# Designing a minibinder against Mu-like prophage protein gpG

The target is Mu-like prophage protein gpG from Enterobacteriaceae.

Target sequence: MGWEDLVKRVEALGKLKTEVGWQDTAKYPDGTPVALVAQTQEYGSPARHIPPRTMVRPTILAEKRAWSDSMGQGVKAVAQGKRSPLQVMQAIGELAAGDVRQAITQINSPVLADSTKASRKRRGLEPNKPLQATGLMLTTCTSIVKEK

Starting binder sequence: DEDEDDFDLDDDDDDEDDDYLGDIYAVIDEDGSSTYKARMDSSRLAKKLHKALMKIKKKIKSDMSEEELDKLVDELVDKIMGNMAKKYRNKNQ

Backbone model:
Amino acid sequence: MGWEDLVKRVEALGKLKTEVGWQDTAKYPDGTPVALVAQTQEYGSPARHIPPRTMVRPTILAEKRAWSDSMGQGVKAVAQGKRSPLQVMQAIGELAAGDVRQAITQINSPVLADSTKASRKRRGLEPNKPLQATGLMLTTCTSIVKEK
Amino acid sequence: DEDEDDFDLDDDDDDEDDDYLGDIYAVIDEDGSSTYKARMDSSRLAKKLHKALMKIKKKIKSDMSEEELDKLVDELVDKIMGNMAKKYRNKNQ
Repeated sequence: MGWEDLVKRVEALGKLKTEVGWQDTAKYPDGTPVALVAQTQEYGSPARHIPPRTMVRPTILAEKRAWSDSMGQGVKAVAQGKRSPLQVMQAIGELAAGDVRQAITQINSPVLADSTKASRKRRGLEPNKPLQATGLMLTTCTSIVKEK
Repeated sequence: DEDEDDFDLDDDDDDEDDDYLGDIYAVIDEDGSSTYKARMDSSRLAKKLHKALMKIKKKIKSDMSEEELDKLVDELVDKIMGNMAKKYRNKNQ
């Protein structure tokens, strides 16, 4: 009895994944997907003279161990019947999404030094709109738990 | 005490990046309508735990109490995580 229930819970947890990022419903007013802007910031666009401003990959490198430790504790709790698989994966997703949001804040902070590019209007869709791009990118960065 | 022999089956797989999180990557859908910049899944740890549990179940004859199973889970997960962390440190030195 105990082995079968434990194995079922572990198997159910193994069917779940957490993804942190931007969903297709997140769009700027002109219809541009936030995910596309986030990709452009992460990898840059040489053709458009946009250098990379990586935020996700450095976060993964910095926090990978902490996220792994949390997953280990979550697997224990699921196997022992103390938390559901969904609870565990949601909590880890929220932890990671928060870490990514923190990274977004750090590279897109509205420091006046960046405003010397003469962009007093941090609205609109131009490349020098870090507050508009950061604001929506920050608020729409979420986690979602899916089945594999 | 033969716990290392119980984990020999884990050494023949193809996961050279023995990171507990598995694949973490940026994902862009074909039309650029969504992207998931990090994916964390539990399948690697869950698979390793499942294999270890089934191997141990074959070796014992009697049922374990719930308390004994909880302790076994704690020990197995710590061992699996420790092995993964050791491989990660060796790979990154």

All structures here are modeled, and all effects on binding are estimates that no experiment has tested.

Round 1. Do the binder replacements Y36->R, A85->N and Y88->F improve complementarity with the target? No, predicted binding worsens, so the starting design remains the parent, the one each round builds on. Binder Y36 only grazes target V20 and G21, while arginine lands near target R57, where the positive charges probably repel. The other two positions make only glancing contact before and after.

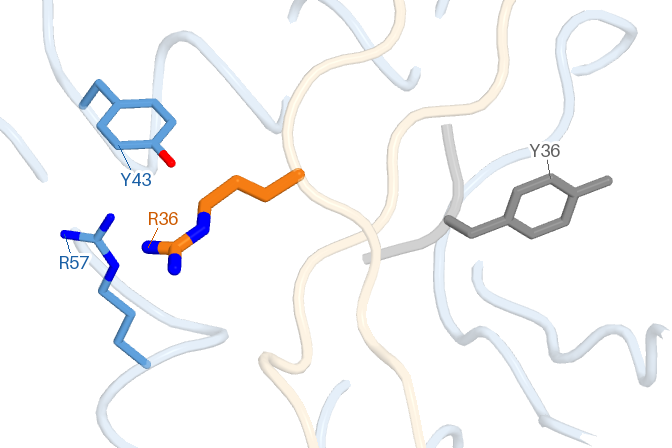
Y36->R near target Y43 and R57, with the old binder overlaid on the new pose, the old side chain gray, the new one orange and target residues blue. Throughout, dashed lines are the polar contacts of just the one model drawn; the discussion ignores those that don't recur across predictions.

Round 2. True or false: would M40->Y, L69->Y and V77->Y boost the binder's affinity? False; predicted affinity falls sharply, and the parent stays. Binder residue 40 keeps its backbone hydrogen bond with target T18 but trades target V20, W67 and A96 for M71 and I92. A rigid ring may fit here less well than flexible methionine, though the other tyrosines, which keep or extend their contacts, could share the blame.

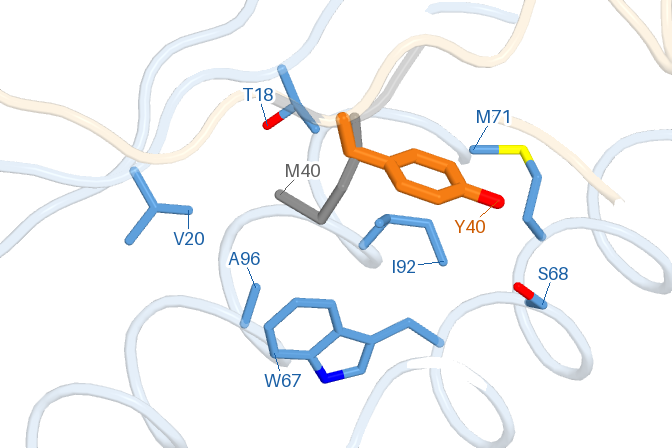
M40->Y among target T18, V20, W67, M71, I92 and A96.

Round 3. Does the variant with Y36->L and A38->I bind more tightly than the parent? Yes, it is predicted to, and it becomes the parent. Where tyrosine hardly reached the target, leucine nestles among target W22, A38, Q39, E42, Y43 and V56. Isoleucine keeps the backbone hydrogen bond with target V20 and adds packing against target V56, I60 and W67. Both project from one face of the binder's second strand, so the pair plausibly helps by burying more nonpolar surface.

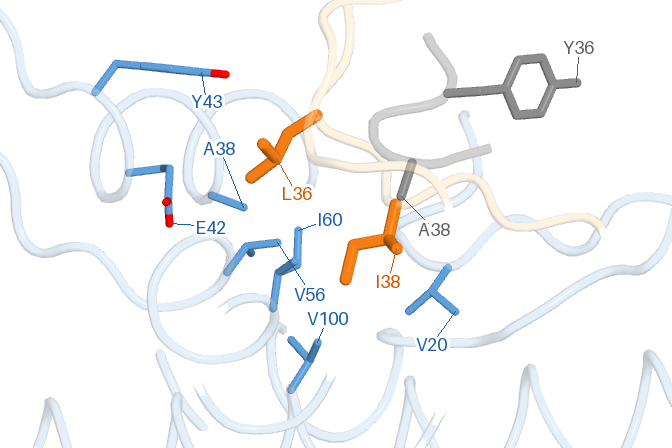
Y36->L and A38->I, old binder overlaid on the new pose, near target V20, Y43, V56 and I60.

Round 4. What are R39->W and A85->E likely to do to binding? Likely nothing, by prediction, so neither is kept. Tryptophan removes a like-charge pairing with target K17 but gives up a salt bridge with target E19, and these effects may cancel. Binder E85, like the alanine before it, only brushes target R65.

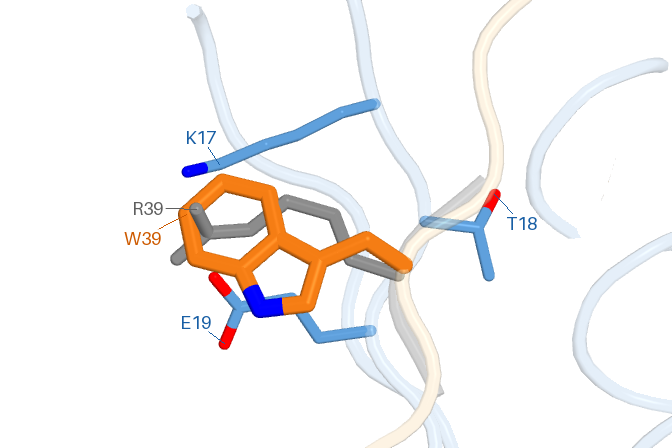
R39->W beside target K17, T18 and E19.

Round 5. Would ordering M40->F with L72->W give us a better binder? No, a much worse one is predicted, and the parent stands. Phenylalanine adds target M71 and A96 to methionine's contacts, but binder residue 72 loses its hold on target W3. That loss, or crowding by either large ring, could be responsible; touching more residues need not mean fitting better.

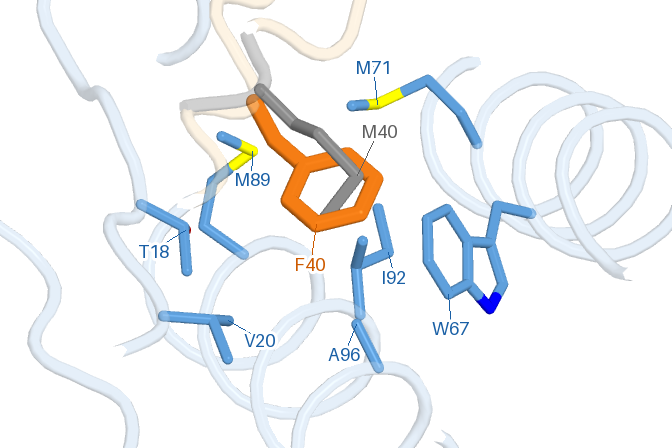
M40->F among target T18, W67, M71, I92 and A96.

Round 6. Do V27->L, T35->A and M40->L improve the fit at the interface? No, computed binding is about the same, and we keep the parent. Binder L40 retains the backbone bond to target T18 and packing on target W67, but no longer packs against T18 or I92. Binder A35 meets target A35, and binder L27 skims target Q39. A medium-sized aliphatic side chain seems acceptable at binder position 40.

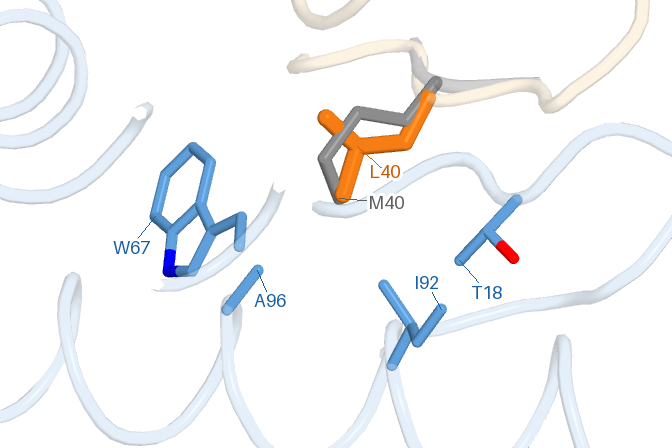
M40->L with target T18, W67, I92 and A96.

Round 7. True or false: would L36->F and L69->K raise affinity? False; predicted affinity stays level, and the parent is unchanged. Phenylalanine keeps all of leucine's partners, adding target A35 and a backbone hydrogen bond with target W22. Lysine still lies against target W3 and bonds to the backbone of target M1. Losses elsewhere, including binder K57 against target W3, may offset these gains.

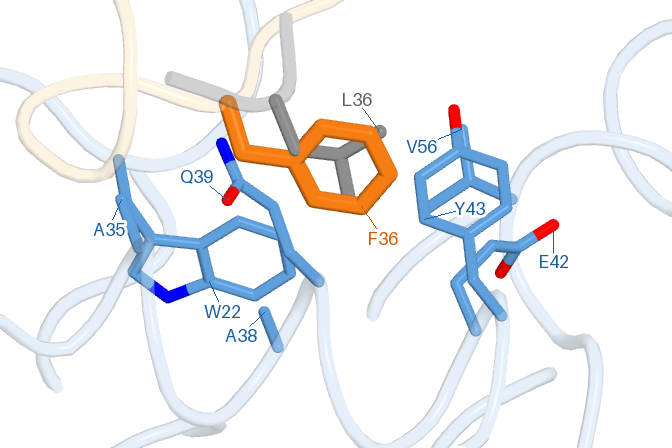
L36->F among target W22, A35, Q39, Y43 and V56.

Round 8. Does the variant with L53->F, V73->S and V77->A hold the target more tightly? No; predicted binding is far weaker, and it is dropped. In the parent, binder L53 touches target W3, while the two valines cover target L6, G72, K76, A79 and Q80. The variant cannot be placed reliably, so its contacts are unknown, but shrinking both valines plausibly strips away important nonpolar packing.

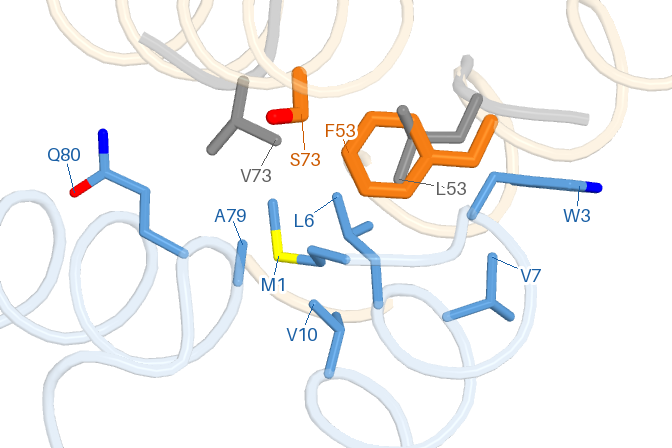
V73->S and L53->F with target W3, L6, V10, A79 and Q80.

Round 9. What should we expect from D23->F and M40->S? Diminished binding is the prediction, so the parent stays. Binder residue 23, previously free of the target, now reaches target W67. Serine keeps the backbone bond but loses methionine's packing against target T18, W67 and I92, probably leaving a nonpolar hollow underfilled.

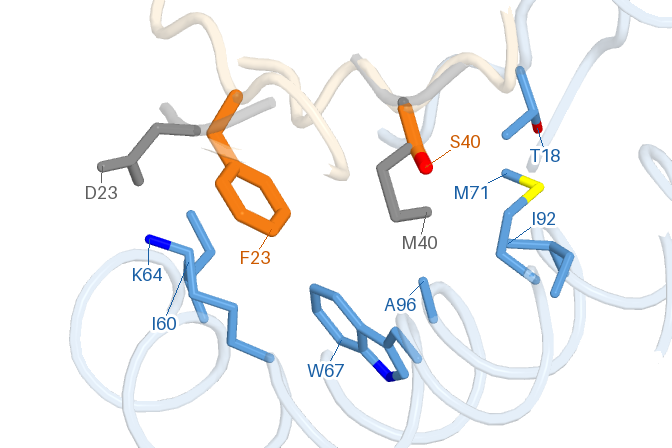
M40->S and D23->F near target T18, W67 and I92.

Round 10. Would ordering S34->G, L49->I and D78->E get us a better binder? No, a worse one by prediction, and none is kept. Glutamate has the same charge as aspartate yet loses the salt bridge with target K76, suggesting that reach matters too. Binder residue 49 shifts from target V10 to V75, and glycine may loosen a loop that only grazes the target. Any of these could contribute.

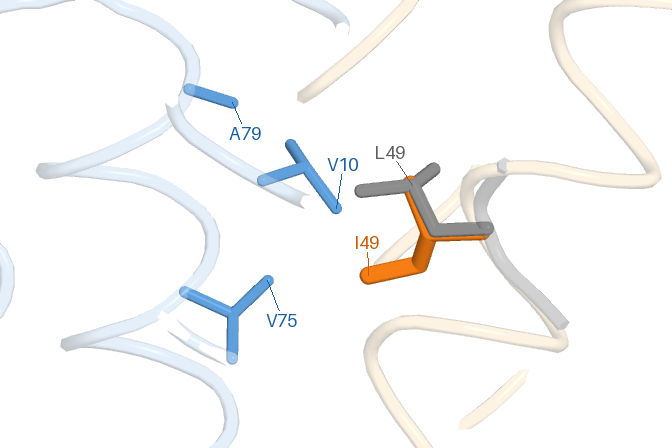
L49->I near target V10, V75 and A79.

Round 11. Do L21->Y and L69->F improve complementarity? No, modeled binding is essentially unchanged, and the parent remains. Binder residue 21 keeps target S68 while exchanging W67 and M71 for K64, and binder residue 69 moves from target G2 and W3 to M1 and L6. These look like exchanges of comparable contacts.

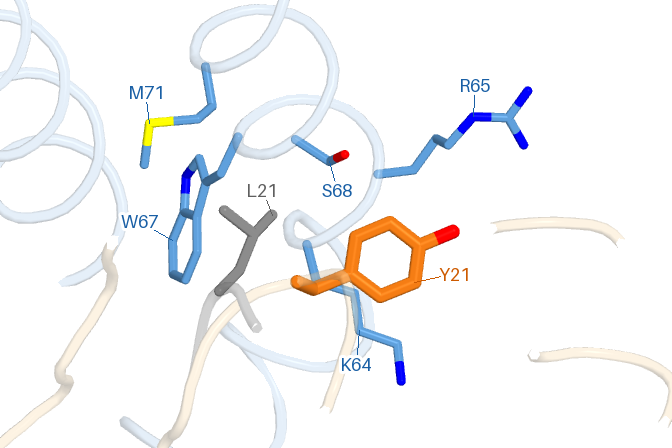
L21->Y beside target K64, W67, S68 and M71.

Round 12. True or false: would D41->E, D70->E and M81->I strengthen binding? False; predicted affinity drops steeply, and all are discarded. Binder E41 keeps the salt bridge with target K148 but leaves target K17. Binder E70 loses the backbone hydrogen bond to target Q80, and binder I81 loses target S68. Binder V73 and V77 also shed contacts, so these conservative replacements may together unseat the second helix.

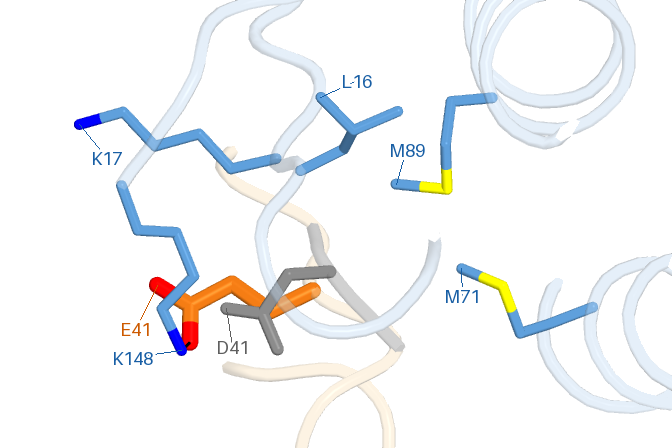
D41->E near target L16, K17 and K148.

Round 13. Does the variant with S34->P, A46->T and A85->M bind more tightly than the parent? Yes, tighter binding is predicted, and it becomes the parent. All three old residues made only faint contact. Now proline rests on target L36, threonine fits among target V10, L13, G14 and V75, and methionine lies along target R65. Binder D29 and the backbone of binder T35 also gain hydrogen bonds to target Q39, perhaps because proline steadies their loop. The credit belongs to the set.

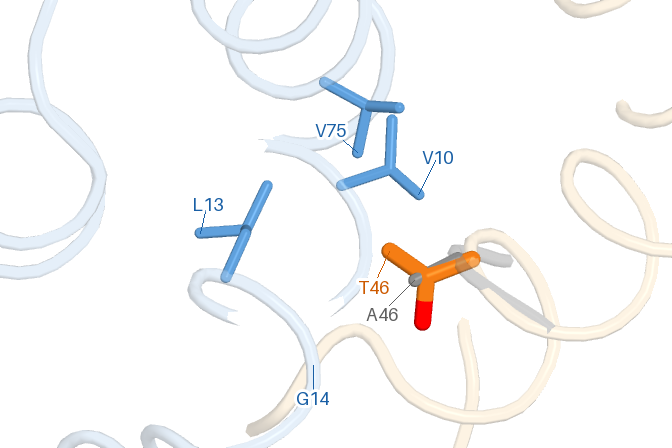
A46->T among target V10, L13, G14 and V75.

Round 14. What are D23->A and V27->L likely to do? Nothing much to predicted binding, so neither is carried forward. Binder residue 23 has no lasting target contact in either form, and residue 27 goes from none to a light touch on target Q39. Both seem too peripheral to matter much.

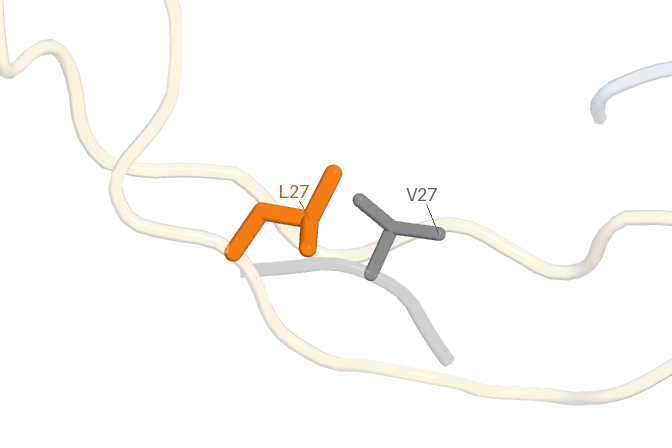
V27->L, old binder overlaid on the new pose, with no target residue near enough to draw.

Round 15. Would ordering S33->K, T35->A and E66->K give us a better binder? No, an equivalent one is expected, and the parent stays. The lysines make contacts their predecessors lacked: binder K33 forms a salt bridge with target D24, and binder K66 bonds to the backbone of target Q80. Alanine preserves the backbone bond to target Q39. Competition from water may leave the new polar contacts worth little.

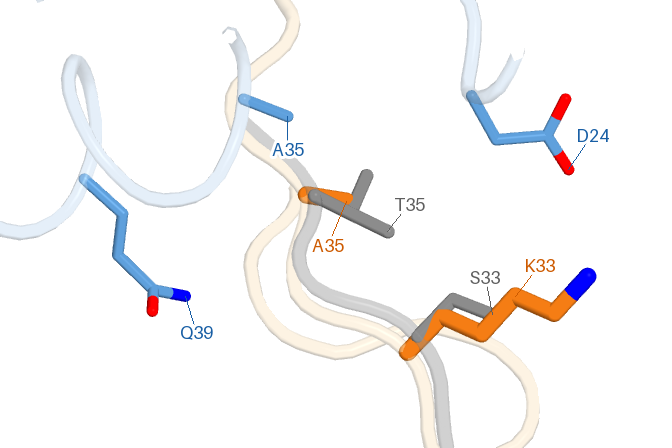
T35->A and S33->K with target D24, A35 and Q39.

Round 16. Do L36->M, M40->Y and T46->Q make the surfaces fit better? No, computed binding worsens, and we keep the parent. Binder residues 36 and 40 retain their partners and add target Y43 and M71, respectively, but glutamine loses threonine's contacts with target L13 and V75. Its longer polar side chain may suit that patch poorly, and a ring at binder position 40 is again suspect.

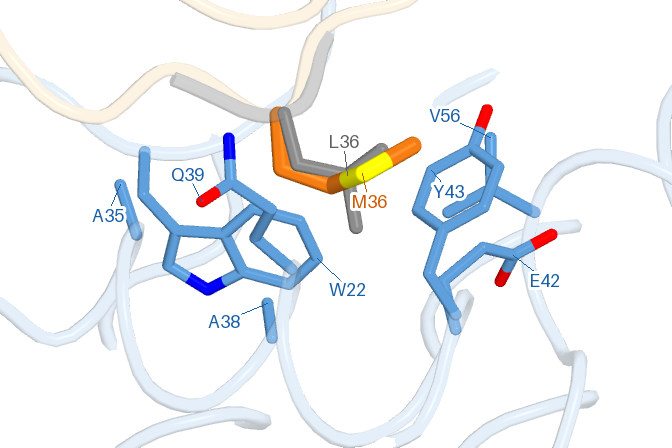
L36->M among target W22, Q39, E42, Y43 and V56.

Round 17. True or false: would L21->I, L36->I and I38->N boost affinity? False; predicted affinity goes down, and the parent stands. Binder residue 21 still touches target S68, but binder I36 retains only target W22 and E42. Asparagine keeps the backbone bond to target V20 while losing target V56 and W67. Altered branching and a polar amide probably undo much of the packing gained in round 3.

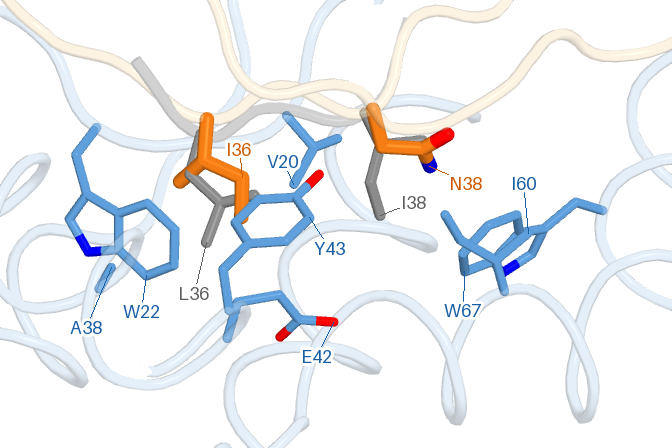
L36->I and I38->N near target V20, W22, E42, I60 and W67.

Round 18. Does the variant with T35->A and R89->L bind more tightly? No, predicted binding hardly moves, and it is set aside. The hydrogen bond to target Q39 survives, as it uses the backbone of binder residue 35. Leucine removes a positive charge near target R65 but makes no lasting contact, suggesting that the repulsion costs little.

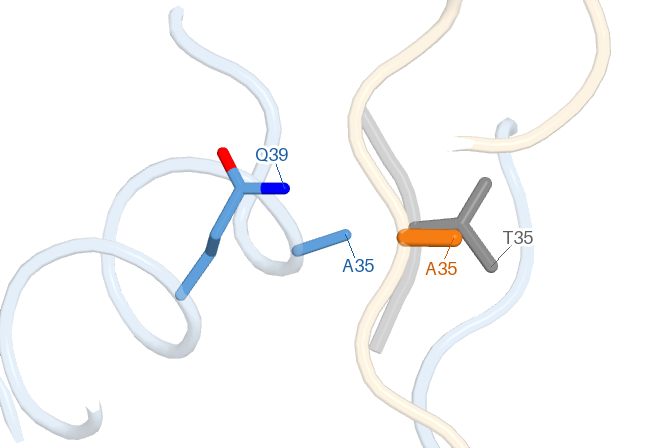
T35->A beside target A35 and Q39.

The best design comes from round 13. It carries S34->P, Y36->L, A38->I, A46->T and A85->M, and is predicted to bind far better than the start, with a confidently modeled interface.

Final binder sequence: DEDEDDFDLDDDDDDEDDDYLGDIYAVIDEDGSPTLKIRMDSSRLTKKLHKALMKIKKKIKSDMSEEELDKLVDELVDKIMGNMMKKYRNKNQ

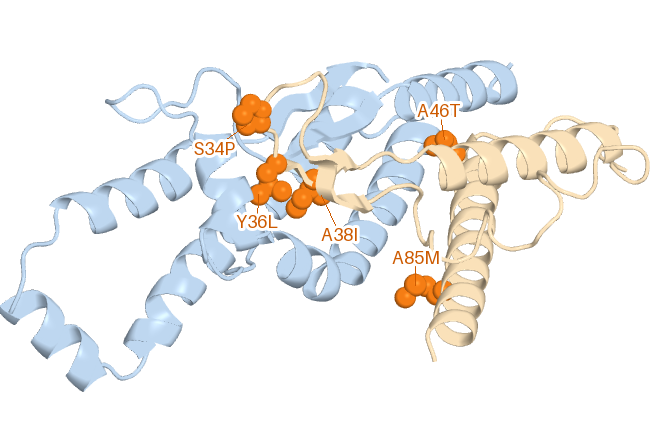
The final complex, with the target pale blue, the binder pale orange and side chains that differ from the start as orange spheres.

So what does this target want? The predictions favor a binder strand that pairs its backbone with target T18 and V20 and presents nonpolar side chains: leucine at 36, with phenylalanine apparently tolerated, isoleucine at 38, and methionine or leucine at 40. They also favor binder P34, T46 and M85 as a group, which turn glancing contacts into packing.

Along the helices, the favored design surrounds target W3 with nonpolar residues, including binder L53 and L72, and sets binder V73 and V77 against the target helix running from G72 to Q80. It keeps binder aspartates at 41, 70 and 78, facing target K148, Q80 and K76, respectively.

Because replacements came in groups, the cautions are inferences. In the binder, the predictions discourage rings or serine at 40, arginine at 36, a polar residue at 38, glutamine at 46, tryptophan at 72, smaller residues at 73 and 77, and lengthening those aspartates. Adjusting charges around the rim brings little predicted benefit; the gains accompany nonpolar packing of a suitable size and shape.